# Side-chain changes in a minibinder against a DUF982 protein

The target was a DUF982 domain-containing protein from Rhizobiaceae, or possibly one domain of it: MRIRIGRAKPLEIDGPYAALNVMAHRWPDVRGDRYDKAKRLCMAALGRRVAACSIKDDFIEACIEADILEDPH

The starting design was a 75-residue minibinder: SNLTTDERIDIILKNIFVAAHHMPQHDSKKEQRKKIKSFQKIVDEAGKLAQSPKMKTVVDFHKEFLDYLLESASE

The site was mostly helical. One stretch of the target presented Tyr17, Leu20, Asn21, Met23, Ala24 and His25, and another ran from Lys39 through Met43 and Leu46 to a loop carrying Arg48 and Arg49. The binder met this surface mainly with helices 1 and 3. All structures and binding effects here were computed, and would need experiments to confirm them.

## 1. Lys14Ala/His21Asn

Two side chains on binder helix 1 were made smaller: Lys14, which lay against target His25, and His21, which touched target Tyr17. The mutant was predicted to bind worse than the starting design. It could not be placed reliably on the target, and either change may have removed useful packing.

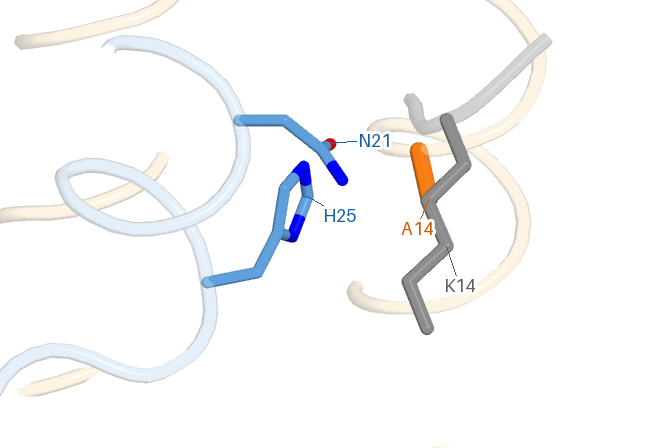
Lys14Ala near target Asn21 and His25, with the old side chain in gray, the new one in orange and target residues in blue. Only one of the repeated predictions is pictured each time, with dashes for its possible hydrogen bonds; the text counts only contacts that most of the models share.

## 2. Tyr68Ile

On binder helix 3, isoleucine replaced Tyr68, which covered target Met43, Ala44 and Arg49. Predicted affinity was lower. No dependable binding geometry emerged, but a short, branched side chain probably could not span the same surface.

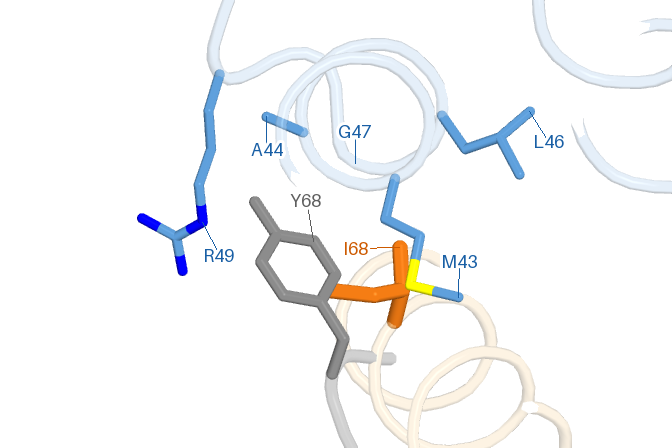
Tyr68Ile with target Met43, Ala44, Leu46, Gly47 and Arg49.

## 3. Lys14Arg/Glu64Gln

These changes kept the binder's positive charge beside target His25 and neutralized Glu64, which formed a salt bridge with target Lys39 and touched Met43. The mutant underperformed in silico, and its placement was uncertain. Losing the charge pair is a plausible cause, although the arginine could also have contributed.

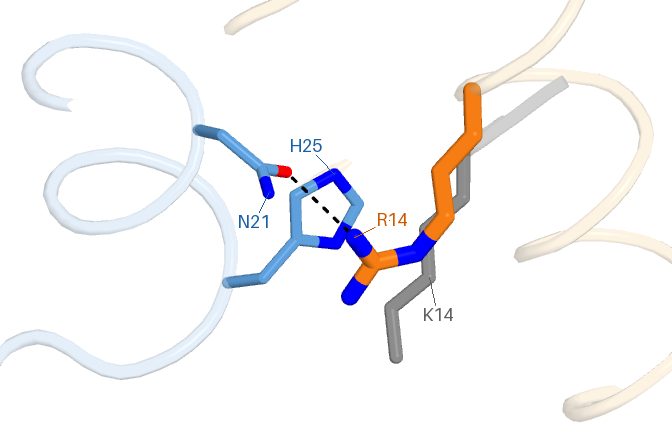
Lys14Arg beside target Asn21 and His25.

## 4. Gln25Tyr

Binder Gln25, on helix 1, only grazed target Arg48. A tyrosine there was predicted to destabilize the complex. Without a trustworthy model of the bound mutant, the contacts offered no explanation.

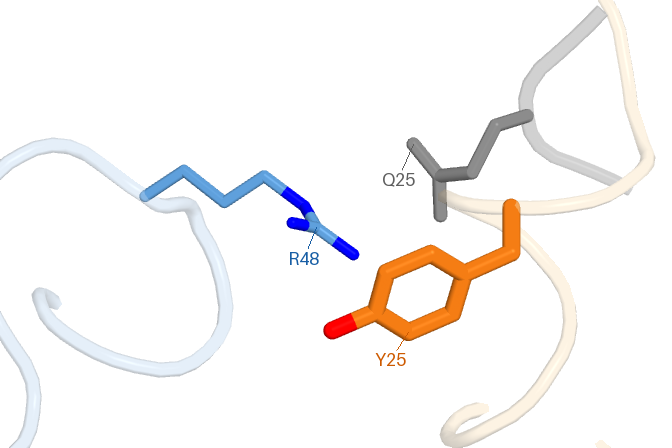
Gln25Tyr near target Arg48, with the mutant laid onto the earlier design's pose.

## 5. Phe17Leu

Leucine replaced Phe17 on binder helix 1, whose ring reached target Tyr17, Leu20, Asn21, Ala24 and His25. Predicted affinity was about the same, so the starting design remained the running best. Leucine retained target Tyr17 and Asn21, while binder Ser72 gained a contact with target Arg49. The aromatic ring appeared dispensable.

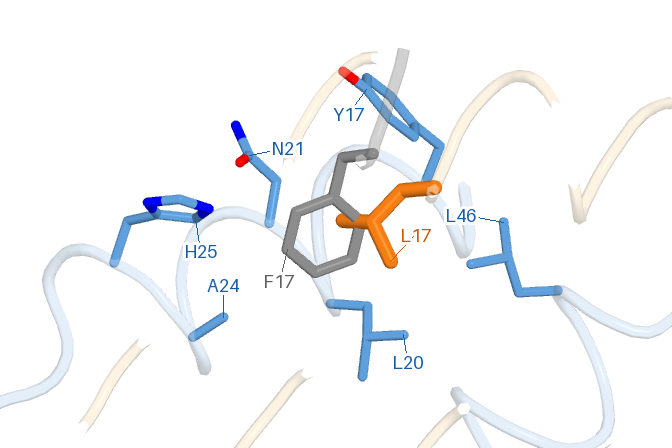
Phe17Leu among target Tyr17, Leu20, Asn21, Ala24, His25 and Leu46.

## 6. Lys14Gln

Binder Lys14, resting against target His25, became a neutral glutamine. The mutant roughly matched the running best in silico and was not kept. Glutamine made no lasting target contact, suggesting that the lysine's contact contributed little.

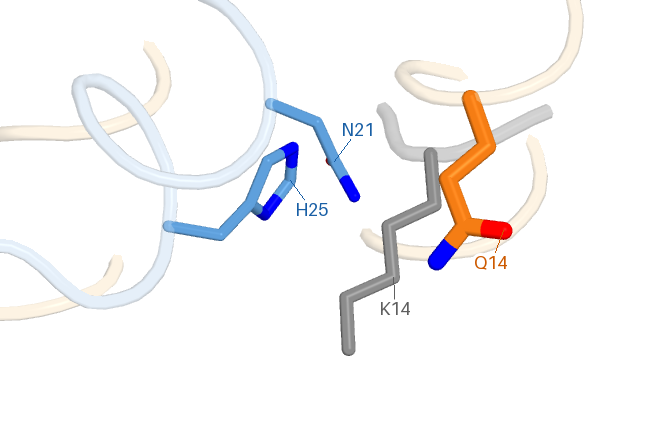
Lys14Gln next to target Asn21 and His25.

## 7. Phe17Leu/Pro24Thr

Binder Phe17, on the patch around target Leu20 and Asn21, again became leucine, while threonine replaced Pro24, a helix 1 residue with no persistent target contact. The pair was predicted to bind better and became the running best.

Leu17 touched target Tyr17, Leu20 and Asn21, and Thr24 hydrogen-bonded to the backbone of target Leu46. Since Phe17Leu alone had been neutral, the gain probably came from threonine, whose hydroxyl can make a bond that proline's side chain cannot.

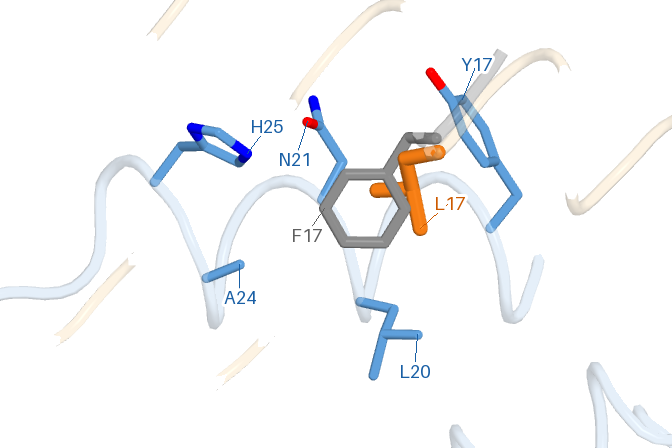
Phe17Leu with target Tyr17, Leu20, Asn21, Ala24 and His25.

## 8. His21Val/Phe65Tyr

Binder His21, now touching target Tyr17 and Leu46, became valine. On helix 3, Phe65, nestled against target Leu20, Met43 and Leu46, became tyrosine. Predicted affinity fell, and the bound arrangement was unresolved. A hydroxyl may have suited that oily patch poorly, or valine may have lacked histidine's reach, but the two effects were not separated.

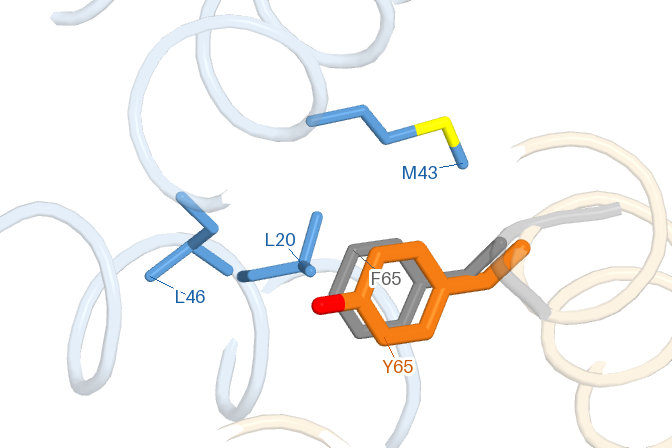
Phe65Tyr against target Leu20, Met43 and Leu46.

## 9. Asp10Gln/His62Phe

Both replaced binder residues, Asp10 on helix 1 and His62 on helix 3, hydrogen-bonded to target His25, and His62 also leaned against it. The mutant was predicted to bind far worse. No reliable complex emerged. Disturbing both polar partners of that histidine was a likely cause, though neither change could be blamed individually.

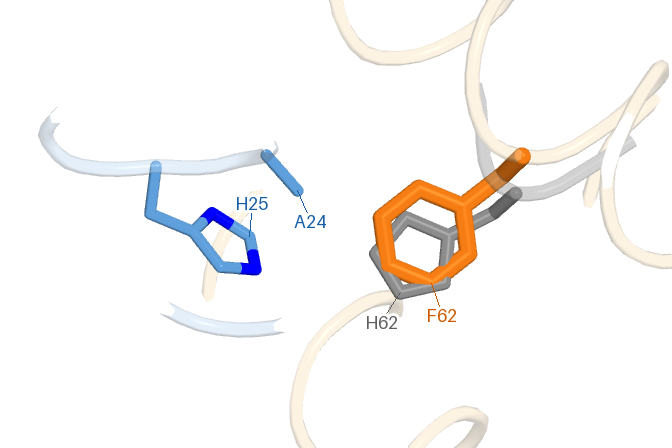
His62Phe beside target Ala24 and His25.

## 10. Glu64Leu

Leucine replaced binder Glu64, which paired with target Lys39 and lay along Met43. This was predicted to destabilize the complex greatly, and the new contacts could not be established. Leucine cannot form a salt bridge, so this result, like mutant 3, suggested that the negative charge mattered.

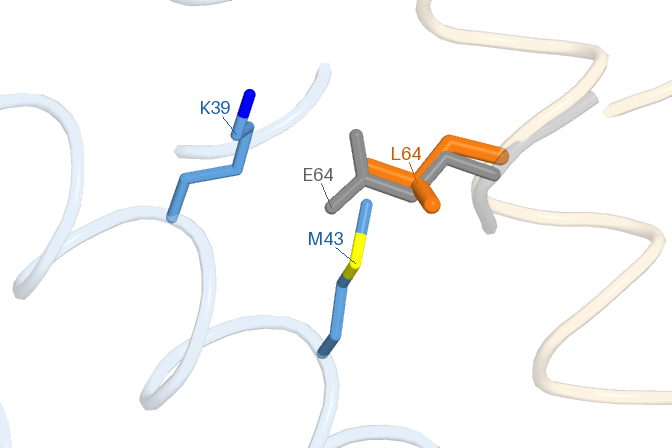
Glu64Leu with target Lys39 and Met43.

## 11. Leu17Glu

Binder Leu17, in contact with target Tyr17, Leu20 and Asn21, became glutamate. Predicted affinity was far lower, with no convincing placement on the target. The position had accepted two hydrophobic residues, so the likely problem was the cost of stripping water from a charged group.

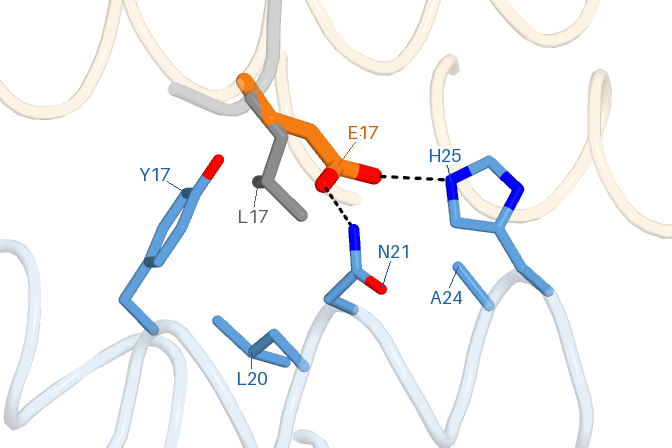
Leu17Glu among target Tyr17, Leu20, Asn21, Ala24 and His25.

## 12. Val18Lys

On binder helix 1, lysine replaced Val18, which sat against target Tyr17. The mutant outperformed the running best by a wide margin in silico and was carried forward. Lys18 touched the same tyrosine, so the contacts did not explain the gain. Lysine favors helices more than valine does, and its long chain may have fitted the ring better.

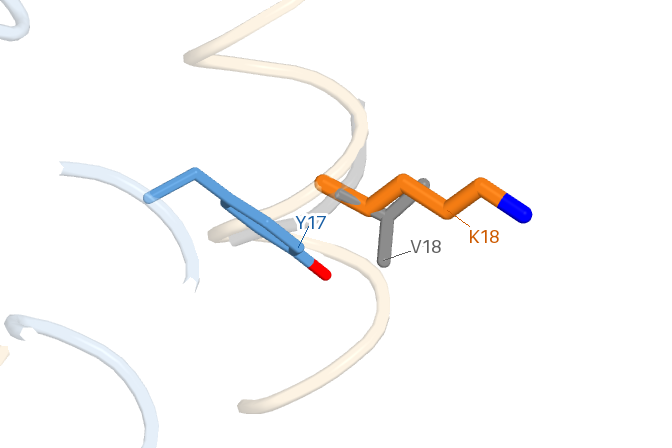
Val18Lys beside target Tyr17.

## 13. Lys54Leu

Binder Lys54, on helix 3, merely brushed target His25. With leucine in its place, the design was predicted to bind far worse. Leu54 made no consistent target contact, but losing so faint a touch hardly explained the drop. The lysine's charge may have mattered indirectly.

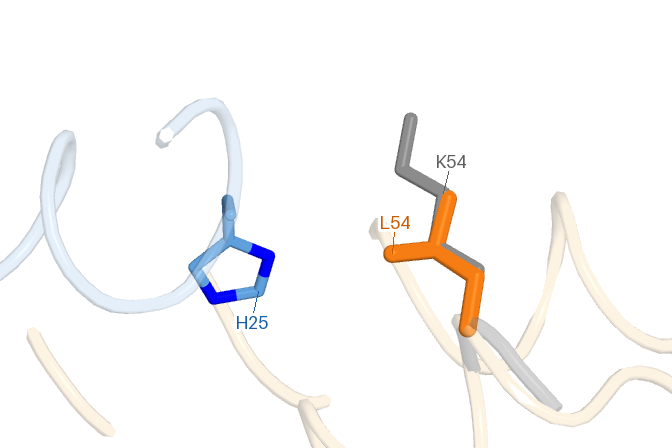
Lys54Leu near target His25.

## 14. Phe65Leu

Leucine replaced binder Phe65, whose ring met target Leu20, Met43 and Leu46. The change was predicted to stabilize the complex and joined the running best. Leu65 kept target Met43 and Leu46 but no longer reached Leu20. A smaller hydrophobic side chain may have let the surrounding surfaces fit together more comfortably.

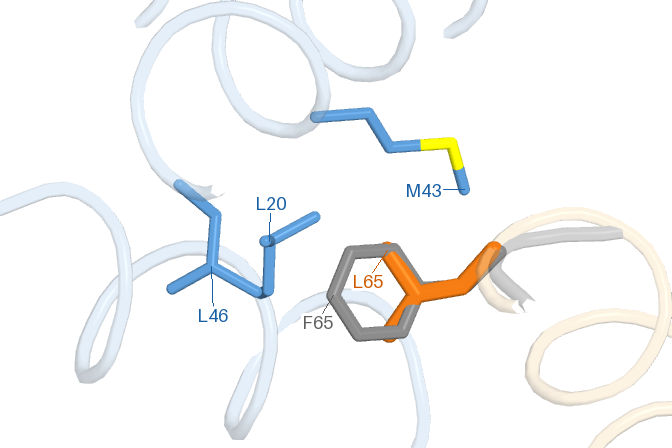
Phe65Leu with target Leu20, Met43 and Leu46.

## 15. Asp10Asn

Binder Asp10, hydrogen-bonded to target His25, became its neutral counterpart. Predicted affinity was essentially unchanged, and aspartate stayed. Asparagine also bonded to the histidine, suggesting that hydrogen bonding mattered more than charge here.

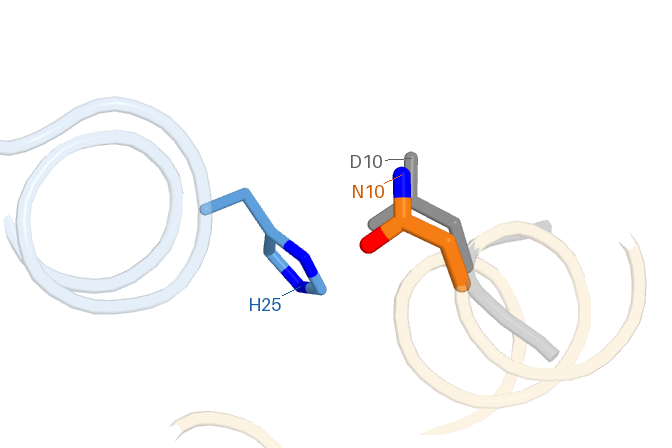
Asp10Asn next to target His25.

## 16. Thr24Tyr

Tyrosine replaced binder Thr24, which bonded to the backbone of target Leu46 and fitted against Leu46 and Gly47. The mutant badly underperformed in silico. Tyr24 still touched target Gly47 and gained a backbone hydrogen bond with Arg48, but lost Leu46. Its hydroxyl probably sat too far out to reproduce threonine's bond.

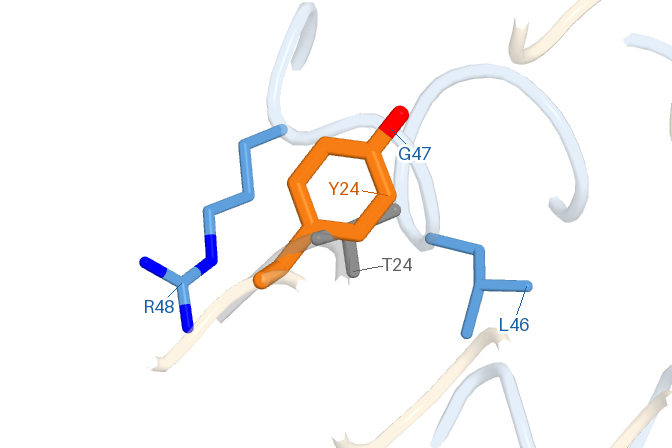
Thr24Tyr with target Leu46, Gly47 and Arg48.

## The best design

The best design carried Phe17Leu/Val18Lys/Pro24Thr/Phe65Leu: SNLTTDERIDIILKNILKAAHHMTQHDSKKEQRKKIKSFQKIVDEAGKLAQSPKMKTVVDFHKELLDYLLESASE

It was predicted to bind far better than the starting design, and its interface was modelled with confidence.

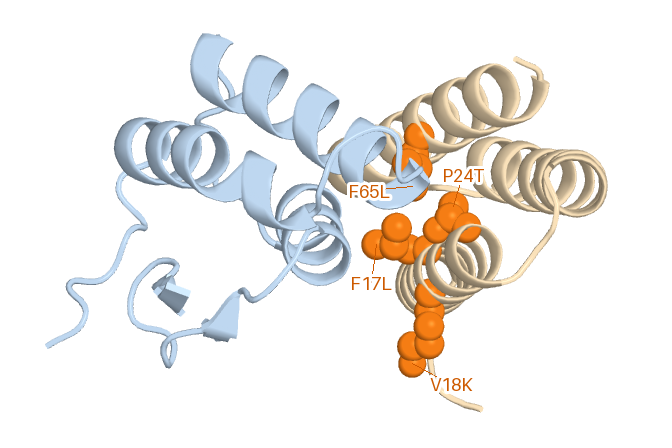
The final complex, with the target in pale blue, the binder in pale orange and side chains that differ from the start as orange spheres.

## What this target wants from a binder

The predictions favored a hydrophobic center. Binder Leu17, Phe61 and Leu65 together covered target Leu20, Met23, Ala24, Met43 and Leu46, although Phe61 was never varied. Leucine was enough at position 17 and preferred at 65, whereas position 68 favored tyrosine over isoleucine, its ring covering target Met43 and Ala44 with a hydrogen bond to Arg49.

Around that center, they favored well-placed polar side chains on the binder: a small hydroxyl at 24 for the backbone of target Leu46, an acid at 64 for target Lys39, lysine at 18 against target Tyr17, and hydrogen-bonding partners at 10 and 62 for target His25. Binder His21 also spanned target Tyr17 and Leu46, and the untested binder Glu75 paired with target Arg49.

The changes most clearly disfavored on their own were an acid at binder position 17, a bulky ring at 24, and leucine in place of Glu64 or Lys54. Along with Gln25Tyr, that last change showed that residues making only faint contact could still matter to predicted affinity.